The target is an acyl carrier protein from Actinomycetes.

Target sequence: MPVESRDTVVKEVTRYIQDELLNGDRSAGLTTGTPLLGWGILNSIDTARLVGFIRERFGVRVPPGHIVEKHFKNIECIADLVVALSEAGARTEPARGET

Starting nanobody, numbered sequentially along the chain: EVQLVESGGGLVQPGGSLRLSCTASGMTLSIILMGWYRQAPGNQRELAATISQDGDTRYADSVKGRFTISRDKNTVYLQMNSLKPEDTAVYYCHLGGRDGGGTYQSYWGQGTQVTVSS

Modelled complex:
Amino acid sequence: MPVESRDTVVKEVTRYIQDELLNGDRSAGLTTGTPLLGWGILNSIDTARLVGFIRERFGVRVPPGHIVEKHFKNIECIADLVVALSEAGARTEPARGET
Amino acid sequence: EVQLVESGGGLVQPGGSLRLSCTASGMTLSIILMGWYRQAPGNQRELAATISQDGDTRYADSVKGRFTISRDKNTVYLQMNSLKPEDTAVYYCHLGGRDGGGTYQSYWGQGTQVTVSS
Repeated sequence: MPVESRDTVVKEVTRYIQDELLNGDRSAGLTTGTPLLGWGILNSIDTARLVGFIRERFGVRVPPGHIVEKHFKNIECIADLVVALSEAGARTEPARGET
Repeated sequence: EVQLVESGGGLVQPGGSLRLSCTASGMTLSIILMGWYRQAPGNQRELAATISQDGDTRYADSVKGRFTISRDKNTVYLQMNSLKPEDTAVYYCHLGGRDGGGTYQSYWGQGTQVTVSS
């Protein structure tokens, strides 16, 4: 998969959260800085759905150890994580010691 | 069903103040956020202020320092100070939350008119 620009990742993740997790409520006031965990927009189930979307759309596998607040607190942090993992993806082997 | 009832709108002179309130009643939700949006004639509905379940507040740049949002359980308030003619709009209460099945739901009030004129 080609590495998507950060702006593309932001746009696509925003659209997914807006349309799939917030049921199209454009008036929820979602911005790229919205605290997704602090506001309760991402619960454990919806975070797993988002991780699945990231893999399907960008070809990026988010390791379980990266499903933490610093990476998932808002869209900007999620986009940074996706870009970082995507840029490392060609050299990323299966998780060490995990199957 | 959830109902949102707004109050506190009216006519005020520039520099004046109004306090809007909105109470959510009906089915219990896990409230994610409540807020106020406004729509002036000829414009799109735009954010004025929101408050999240954890008390985090957000304001449009045009109202920062003049408007204060606060919440007490199912009631959200908007204290509007130093009002300007450009604040004239219909103000709508908004609520976003999760129902008992965890599904996000959103609701709107019918709106309350705020008119600022000399």

All structures and effects on binding described here are computed predictions, and none has been measured.

The mutant with Q53F and R58T, both in the binder's CDR2, is predicted to bind the target far worse than the starting sequence. Originally, Gln53 and Arg58 both lie against the target's Trp39, and Arg58 hydrogen-bonds to the target's Thr34. The mutant cannot be placed reliably on the target, so its contacts are unknown and neither change can be singled out.

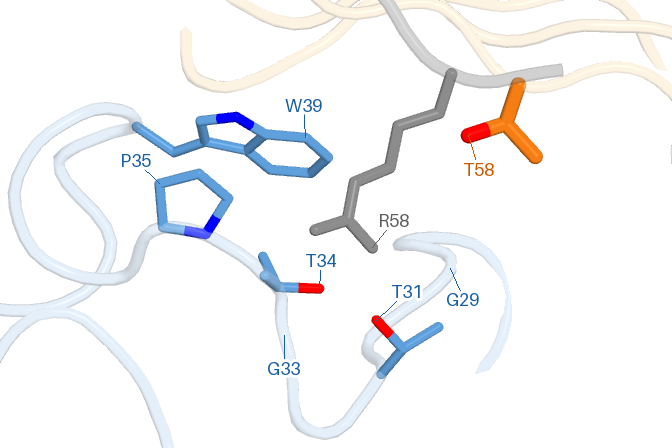
R58T beside the target's Thr34 and Trp39, with the old side chain gray, the new one orange and target residues blue. Throughout, dashed lines are the polar contacts of just the one model drawn; only those that persist from model to model count as bonds in the text.

I32L, in CDR1, probably leaves the binder holding the target more tightly. Ile32 touches the target's Trp39 and Gly40, whereas Leu32 touches only Gly40, and the binder's Gln53 gains a hydrogen bond to the backbone of target Gly38. Moving the side chain's branch away from the main chain may let the neighboring loops settle more comfortably. This mutant becomes the parent sequence, on which further changes are made.

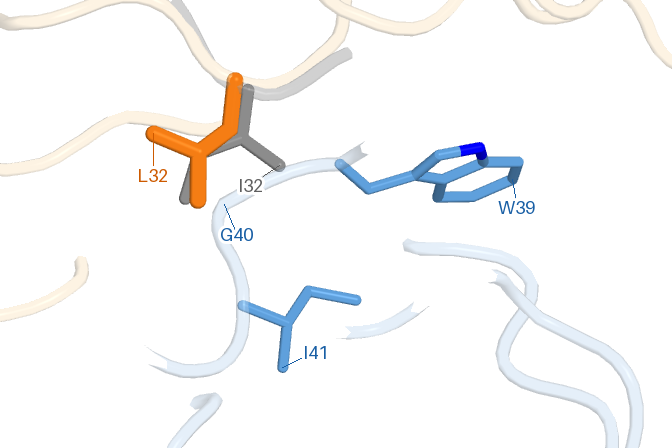
I32L near the target's Trp39, Gly40 and Ile41.

What Q53L does is sharply reduce predicted binding. Gln53 rests against the target's Trp39 while bonding to the backbone of its Gly38. Leucine has no polar group for that bond, and here it finds no lasting contact to compensate. The parent sequence keeps its glutamine.

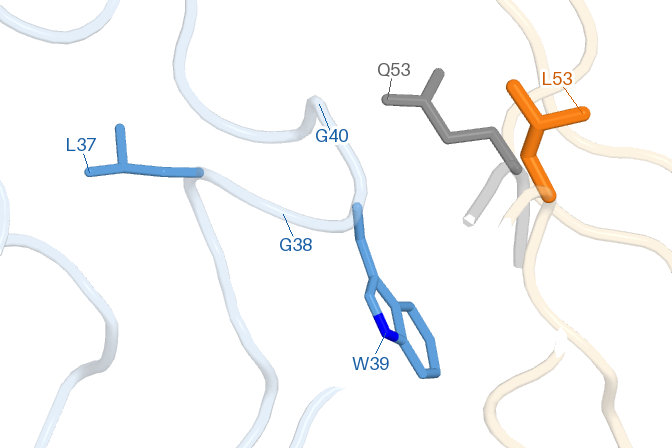
Q53L beside the target's Gly38 and Trp39.

The binder with S52Y and Q53L together is predicted to outbind the parent sequence. Ser52 merely touches the target's Trp39, while the larger Tyr52 both meets that ring and hydrogen-bonds to the backbone of target Ala28. Leu53 gives up glutamine's bond to Gly38, but now lies against Trp39. Since tyrosine is the only difference from the preceding mutant, it is what turns the result around, perhaps by holding CDR2 where leucine can reach the indole. Both changes are carried forward.

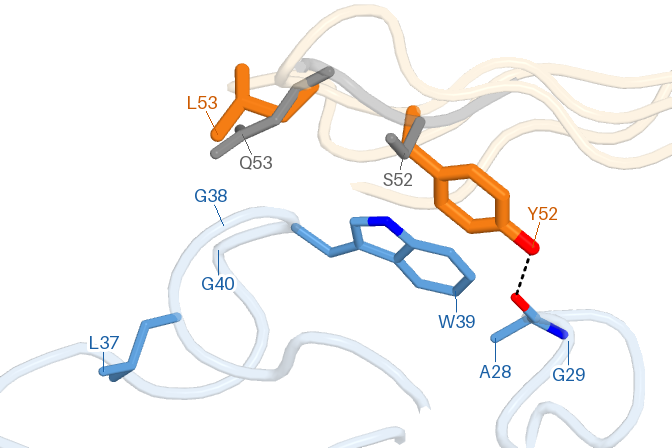
S52Y and Q53L with the target's Ala28, Gly38 and Trp39.

The mutant combining Y52F and D54N in CDR2 is expected to bind the target worse. Phe52 retains the contact with target Trp39 but lacks the hydroxyl that bonds to target Ala28. Asn54 sits against the target's Gly38, as aspartate does. The missing hydrogen bond is the likelier cause, although this pair alone cannot establish that. The parent sequence stands.

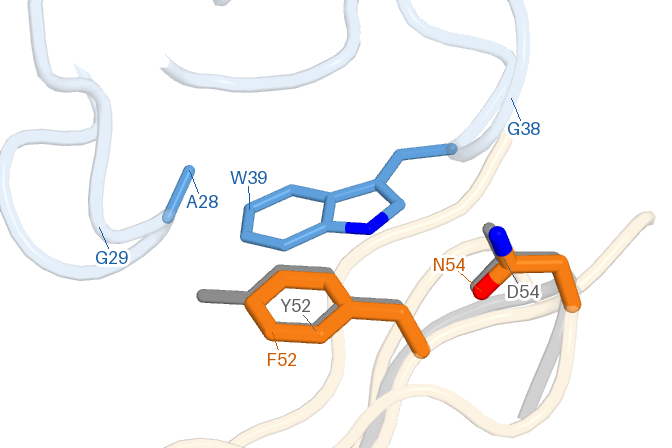
Y52F and D54N near the target's Ala28, Gly38 and Trp39.

L33D, in CDR1, probably leaves the binder holding the target much less tightly. Leu33 covers the target's Ala28, a small nonpolar surface with little to offer a carboxylate, and Asp33 makes no persistent contact. The disturbance extends to CDR3, where His94 and Tyr104 lose their hydrogen bonds to target Asp25, and Tyr104 also loses its backbone bond to target Asn23. A new bond from the binder's Ser106 to Asp25 evidently does not make up for this, and leucine stays.

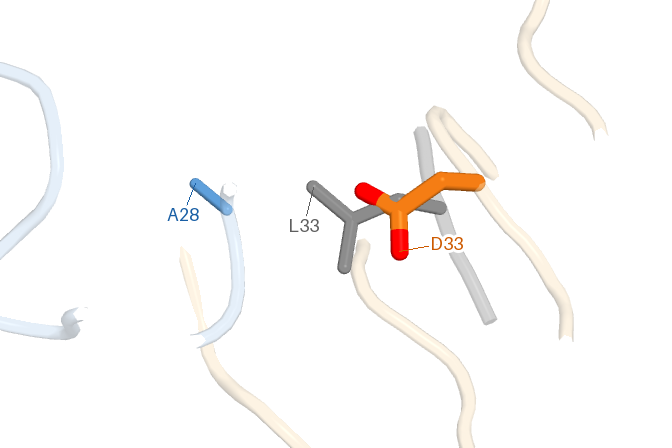
L33D next to the target's Ala28.

What R58K does, according to the prediction, is leave binding about as it was. In the parent sequence, Arg58 lies along the target's Trp39. Lysine preserves that contact and adds a hydrogen bond to the backbone of target Gly29. Either long, positively charged side chain seems adequate here, and the extra bond brings no clear benefit, so arginine is retained.

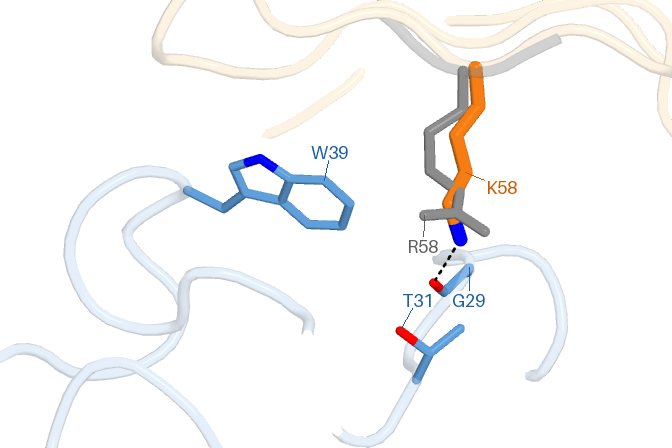
R58K with the target's Gly29, Thr31 and Trp39.

The binder with L53K and R58W is predicted to fall far short of the parent sequence. Leu53 and Arg58 both contact the target's Trp39. One change puts a charge in place of a hydrocarbon, and the other swaps a flexible, charged chain for a bulky ring. Either could be disruptive, but no dependable arrangement of the complex emerges to show which. Neither is kept.

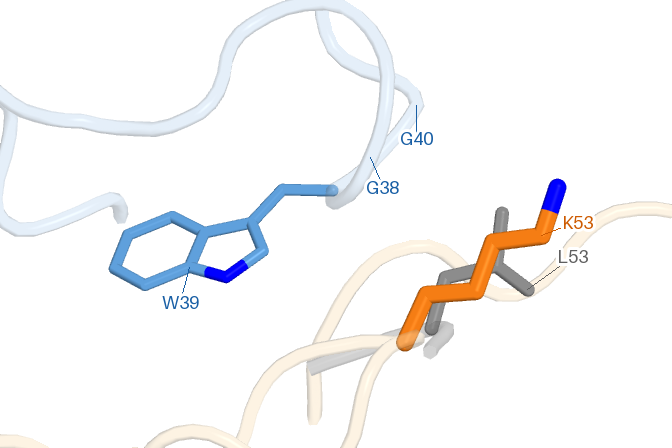
L53K near the target's Gly38, Trp39 and Gly40.

The Y104Q mutant, altered in CDR3, is predicted to bind the target far worse. Tyr104 lies against the target's Leu22 and Asp25, hydrogen-bonds to Asp25, and makes a backbone hydrogen bond with target Asn23. With glutamine, the binder's position on the target becomes uncertain. Glutamine can form hydrogen bonds too, which suggests that the breadth and rigidity of the aromatic ring matter. Tyrosine remains.

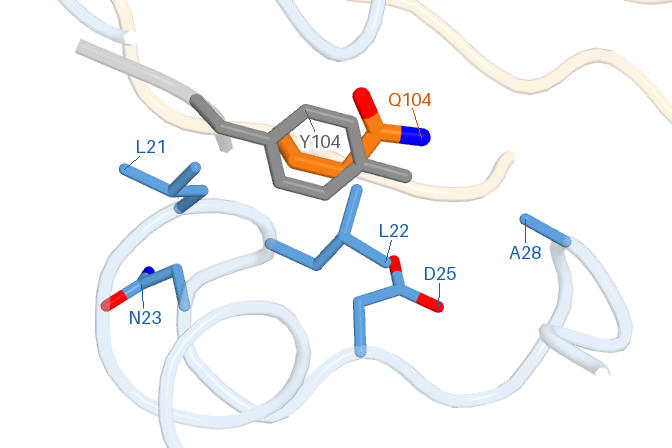
Y104Q beside the target's Leu22, Asn23 and Asp25.

Restoring the original residues with L32I and Y52S probably weakens binding greatly. Leu32's contact with target Gly40 gives way to an isoleucine that only grazes Trp39, Gly40 and Ile41. Ser52 touches Trp39 and hydrogen-bonds to it, but tyrosine's link to target Ala28 is gone. The binder's Leu33 gains contact with Trp39, while its Leu53 and Asp54 come away from Trp39 and Gly38, respectively. The two reversions are not separated here, but the result again suggests that Leu53 needs support from Tyr52. The parent sequence is unchanged.

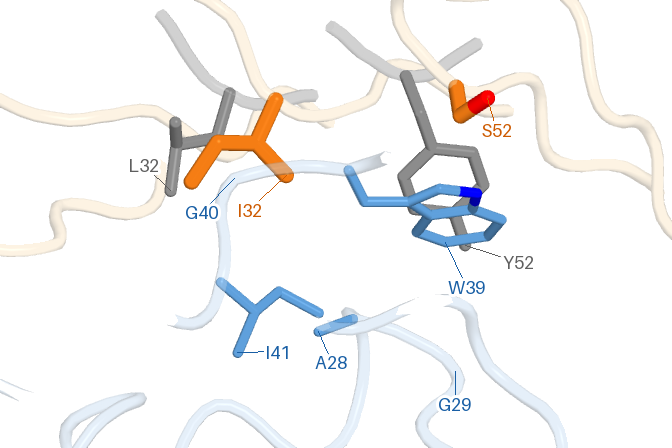
L32I and Y52S with the target's Ala28, Trp39, Gly40 and Ile41.

What S106R does is greatly reduce predicted binding. Ser106, in CDR3, sits against the target's Asp25, and arginine keeps that contact while forming a salt bridge. However, the binder's His94 loses both its bond to Asp25 and its contact with target Ser27. In CDR2, the hydrogen bond to target Trp39 passes from Asp56 to Asp54. The long side chain may displace His94 from an already well-attended carboxylate, costing more than the charge pair returns. Serine is kept.

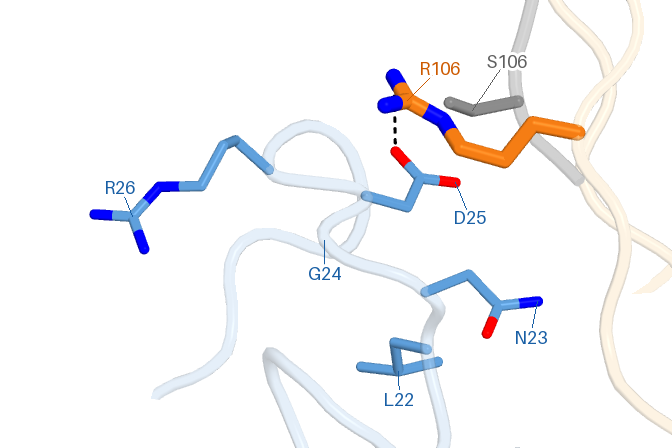
S106R near the target's Asn23, Asp25 and Arg26.

The binder with Y52F alone is expected to underperform the parent sequence by a wide margin. The ring still meets the target's Trp39, and the binder's Asp54 gains a hydrogen bond to that residue, but the bond to the backbone of target Ala28 disappears. Because only a hydroxyl has been removed, this is good evidence that tyrosine's polar tip is important. The change is not adopted.

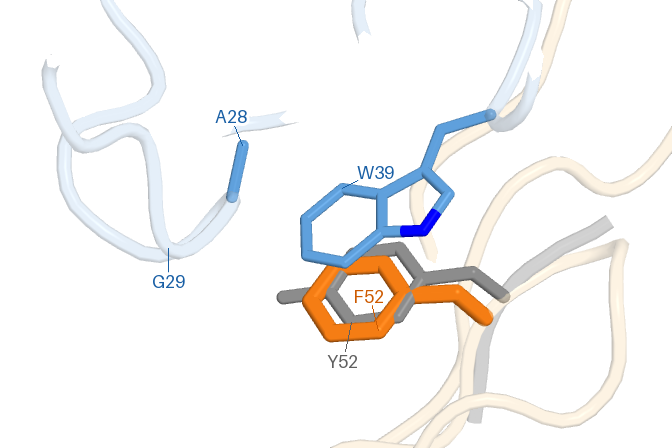
Y52F with the target's Ala28, Gly29 and Trp39.

The mutant carrying Y52V and R98T is predicted to bind the target far worse. Besides losing tyrosine, it gives up Arg98 of CDR3, which hydrogen-bonds to the backbone of the target's Gly40 and Ile41 and forms a salt bridge with its Asp46. Threonine is short and uncharged, and would be unlikely to do the same. The prediction settles on no reliable binding geometry, and the share of each change is unknown. Both are set aside.

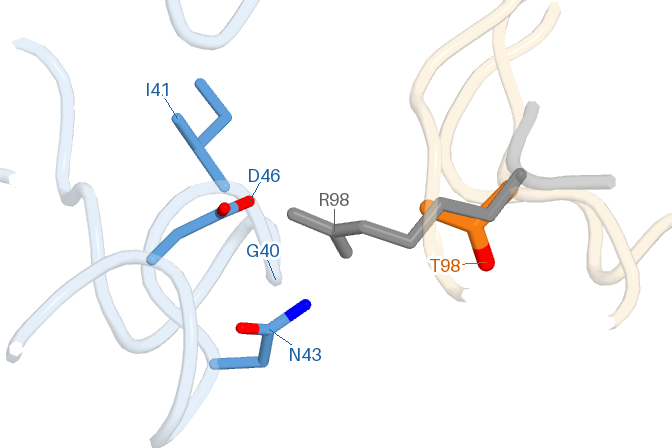
R98T near the target's Gly40, Ile41 and Asp46.

Y52I probably leaves the binder holding the target far less tightly. Isoleucine touches the target's Trp39 but cannot bond to Ala28. Other CDR2 contacts also lapse: Leu53 leaves Trp39, Asp54 leaves target Gly38, and Asp56 no longer hydrogen-bonds to Trp39. Hydrophobic contact alone is apparently insufficient at position 52, where tyrosine seems to position the rest of the loop. The parent sequence again stands.

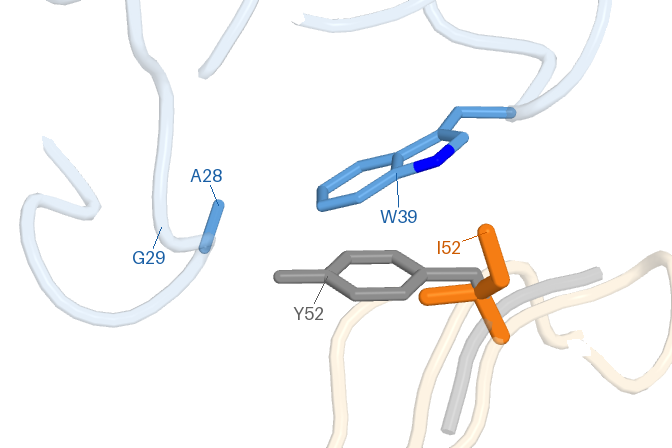
Y52I beside the target's Ala28, Gly29 and Trp39.

What D54N does on its own is boost predicted binding. Aspartate and asparagine both rest against the target's Gly38, so the contacts do not explain the gain. A neutral amide may simply be easier than a carboxylate to hold near the target's backbone. The result also points to Y52F as the source of the loss when the two were combined. Asn54 joins the parent sequence.

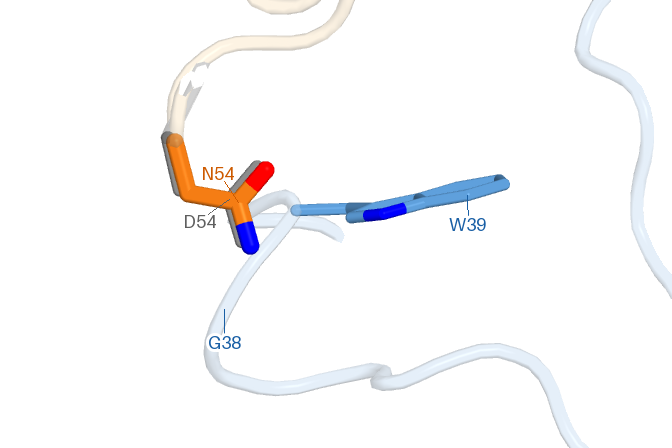
D54N next to the target's Gly38 and Trp39.

The binder with D56N in CDR2 and Q105T in CDR3 is predicted to perform far below the parent sequence. Asn56 still touches the target's Trp39 but loses aspartate's hydrogen bond to it. Gln105 only brushes target Asn23, and threonine has no consistent contact. The binder's Arg58 gains a bond to the backbone of target Gly29, yet Leu53 and Asn54 lose their hold on Trp39 and Gly38. D56N is the more plausible cause, since a carboxylate is a stronger acceptor for the indole NH, but it is not tested alone. Neither change is retained.

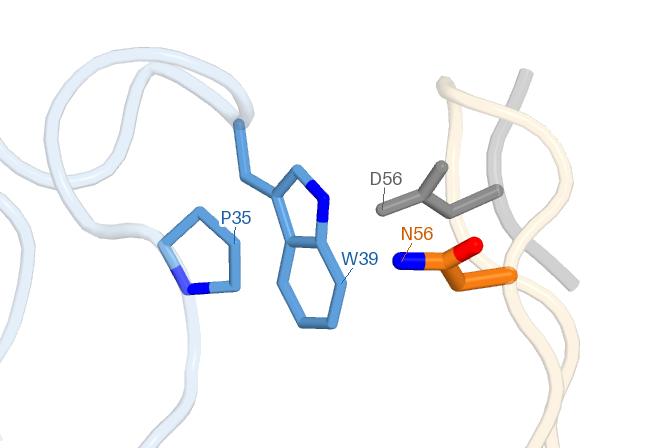
D56N with the target's Pro35 and Trp39.

The best design overall carries I32L, S52Y, Q53L and D54N. It is predicted to bind far better than the starting nanobody, and its interface is modelled with confidence.

Final sequence: EVQLVESGGGLVQPGGSLRLSCTASGMTLSILLMGWYRQAPGNQRELAATIYLNGDTRYADSVKGRFTISRDKNTVYLQMNSLKPEDTAVYYCHLGGRDGGGTYQSYWGQGTQVTVSS

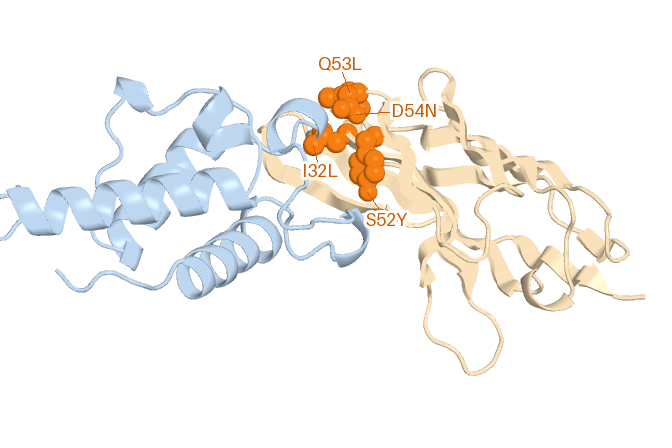
The whole final complex, with the target pale blue, the binder pale orange and the side chains that differ from the start as orange spheres.

The predictions favor a binder that gathers CDR2 around the target's Trp39 while anchoring to nearby backbone. Position 52 calls for tyrosine, whose ring meets Trp39 and whose hydroxyl reaches target Ala28. With it in place, leucine suits position 53, neutral asparagine is preferred at 54, and Asp56 supplies a hydrogen bond to the indole. Arginine and lysine serve about equally at 58. In CDR1, leucines at 32 and 33 fit the target's small Gly40 and Ala28.

Around the target's Asp25, the favored arrangement is aromatic Tyr104, hydrogen-bonding His94 and a small serine at 106, with framework Tyr37 and Trp108 against target Ser27. Arg98, which pairs with target Asp46, appears worth preserving, though it is changed only in combination. The predictions argue against removing the hydroxyl at 52, using leucine at 53 beside a serine at 52, placing an acid at 33, trading the ring at 104 for glutamine, or adding a salt bridge at 106 at the expense of existing contacts.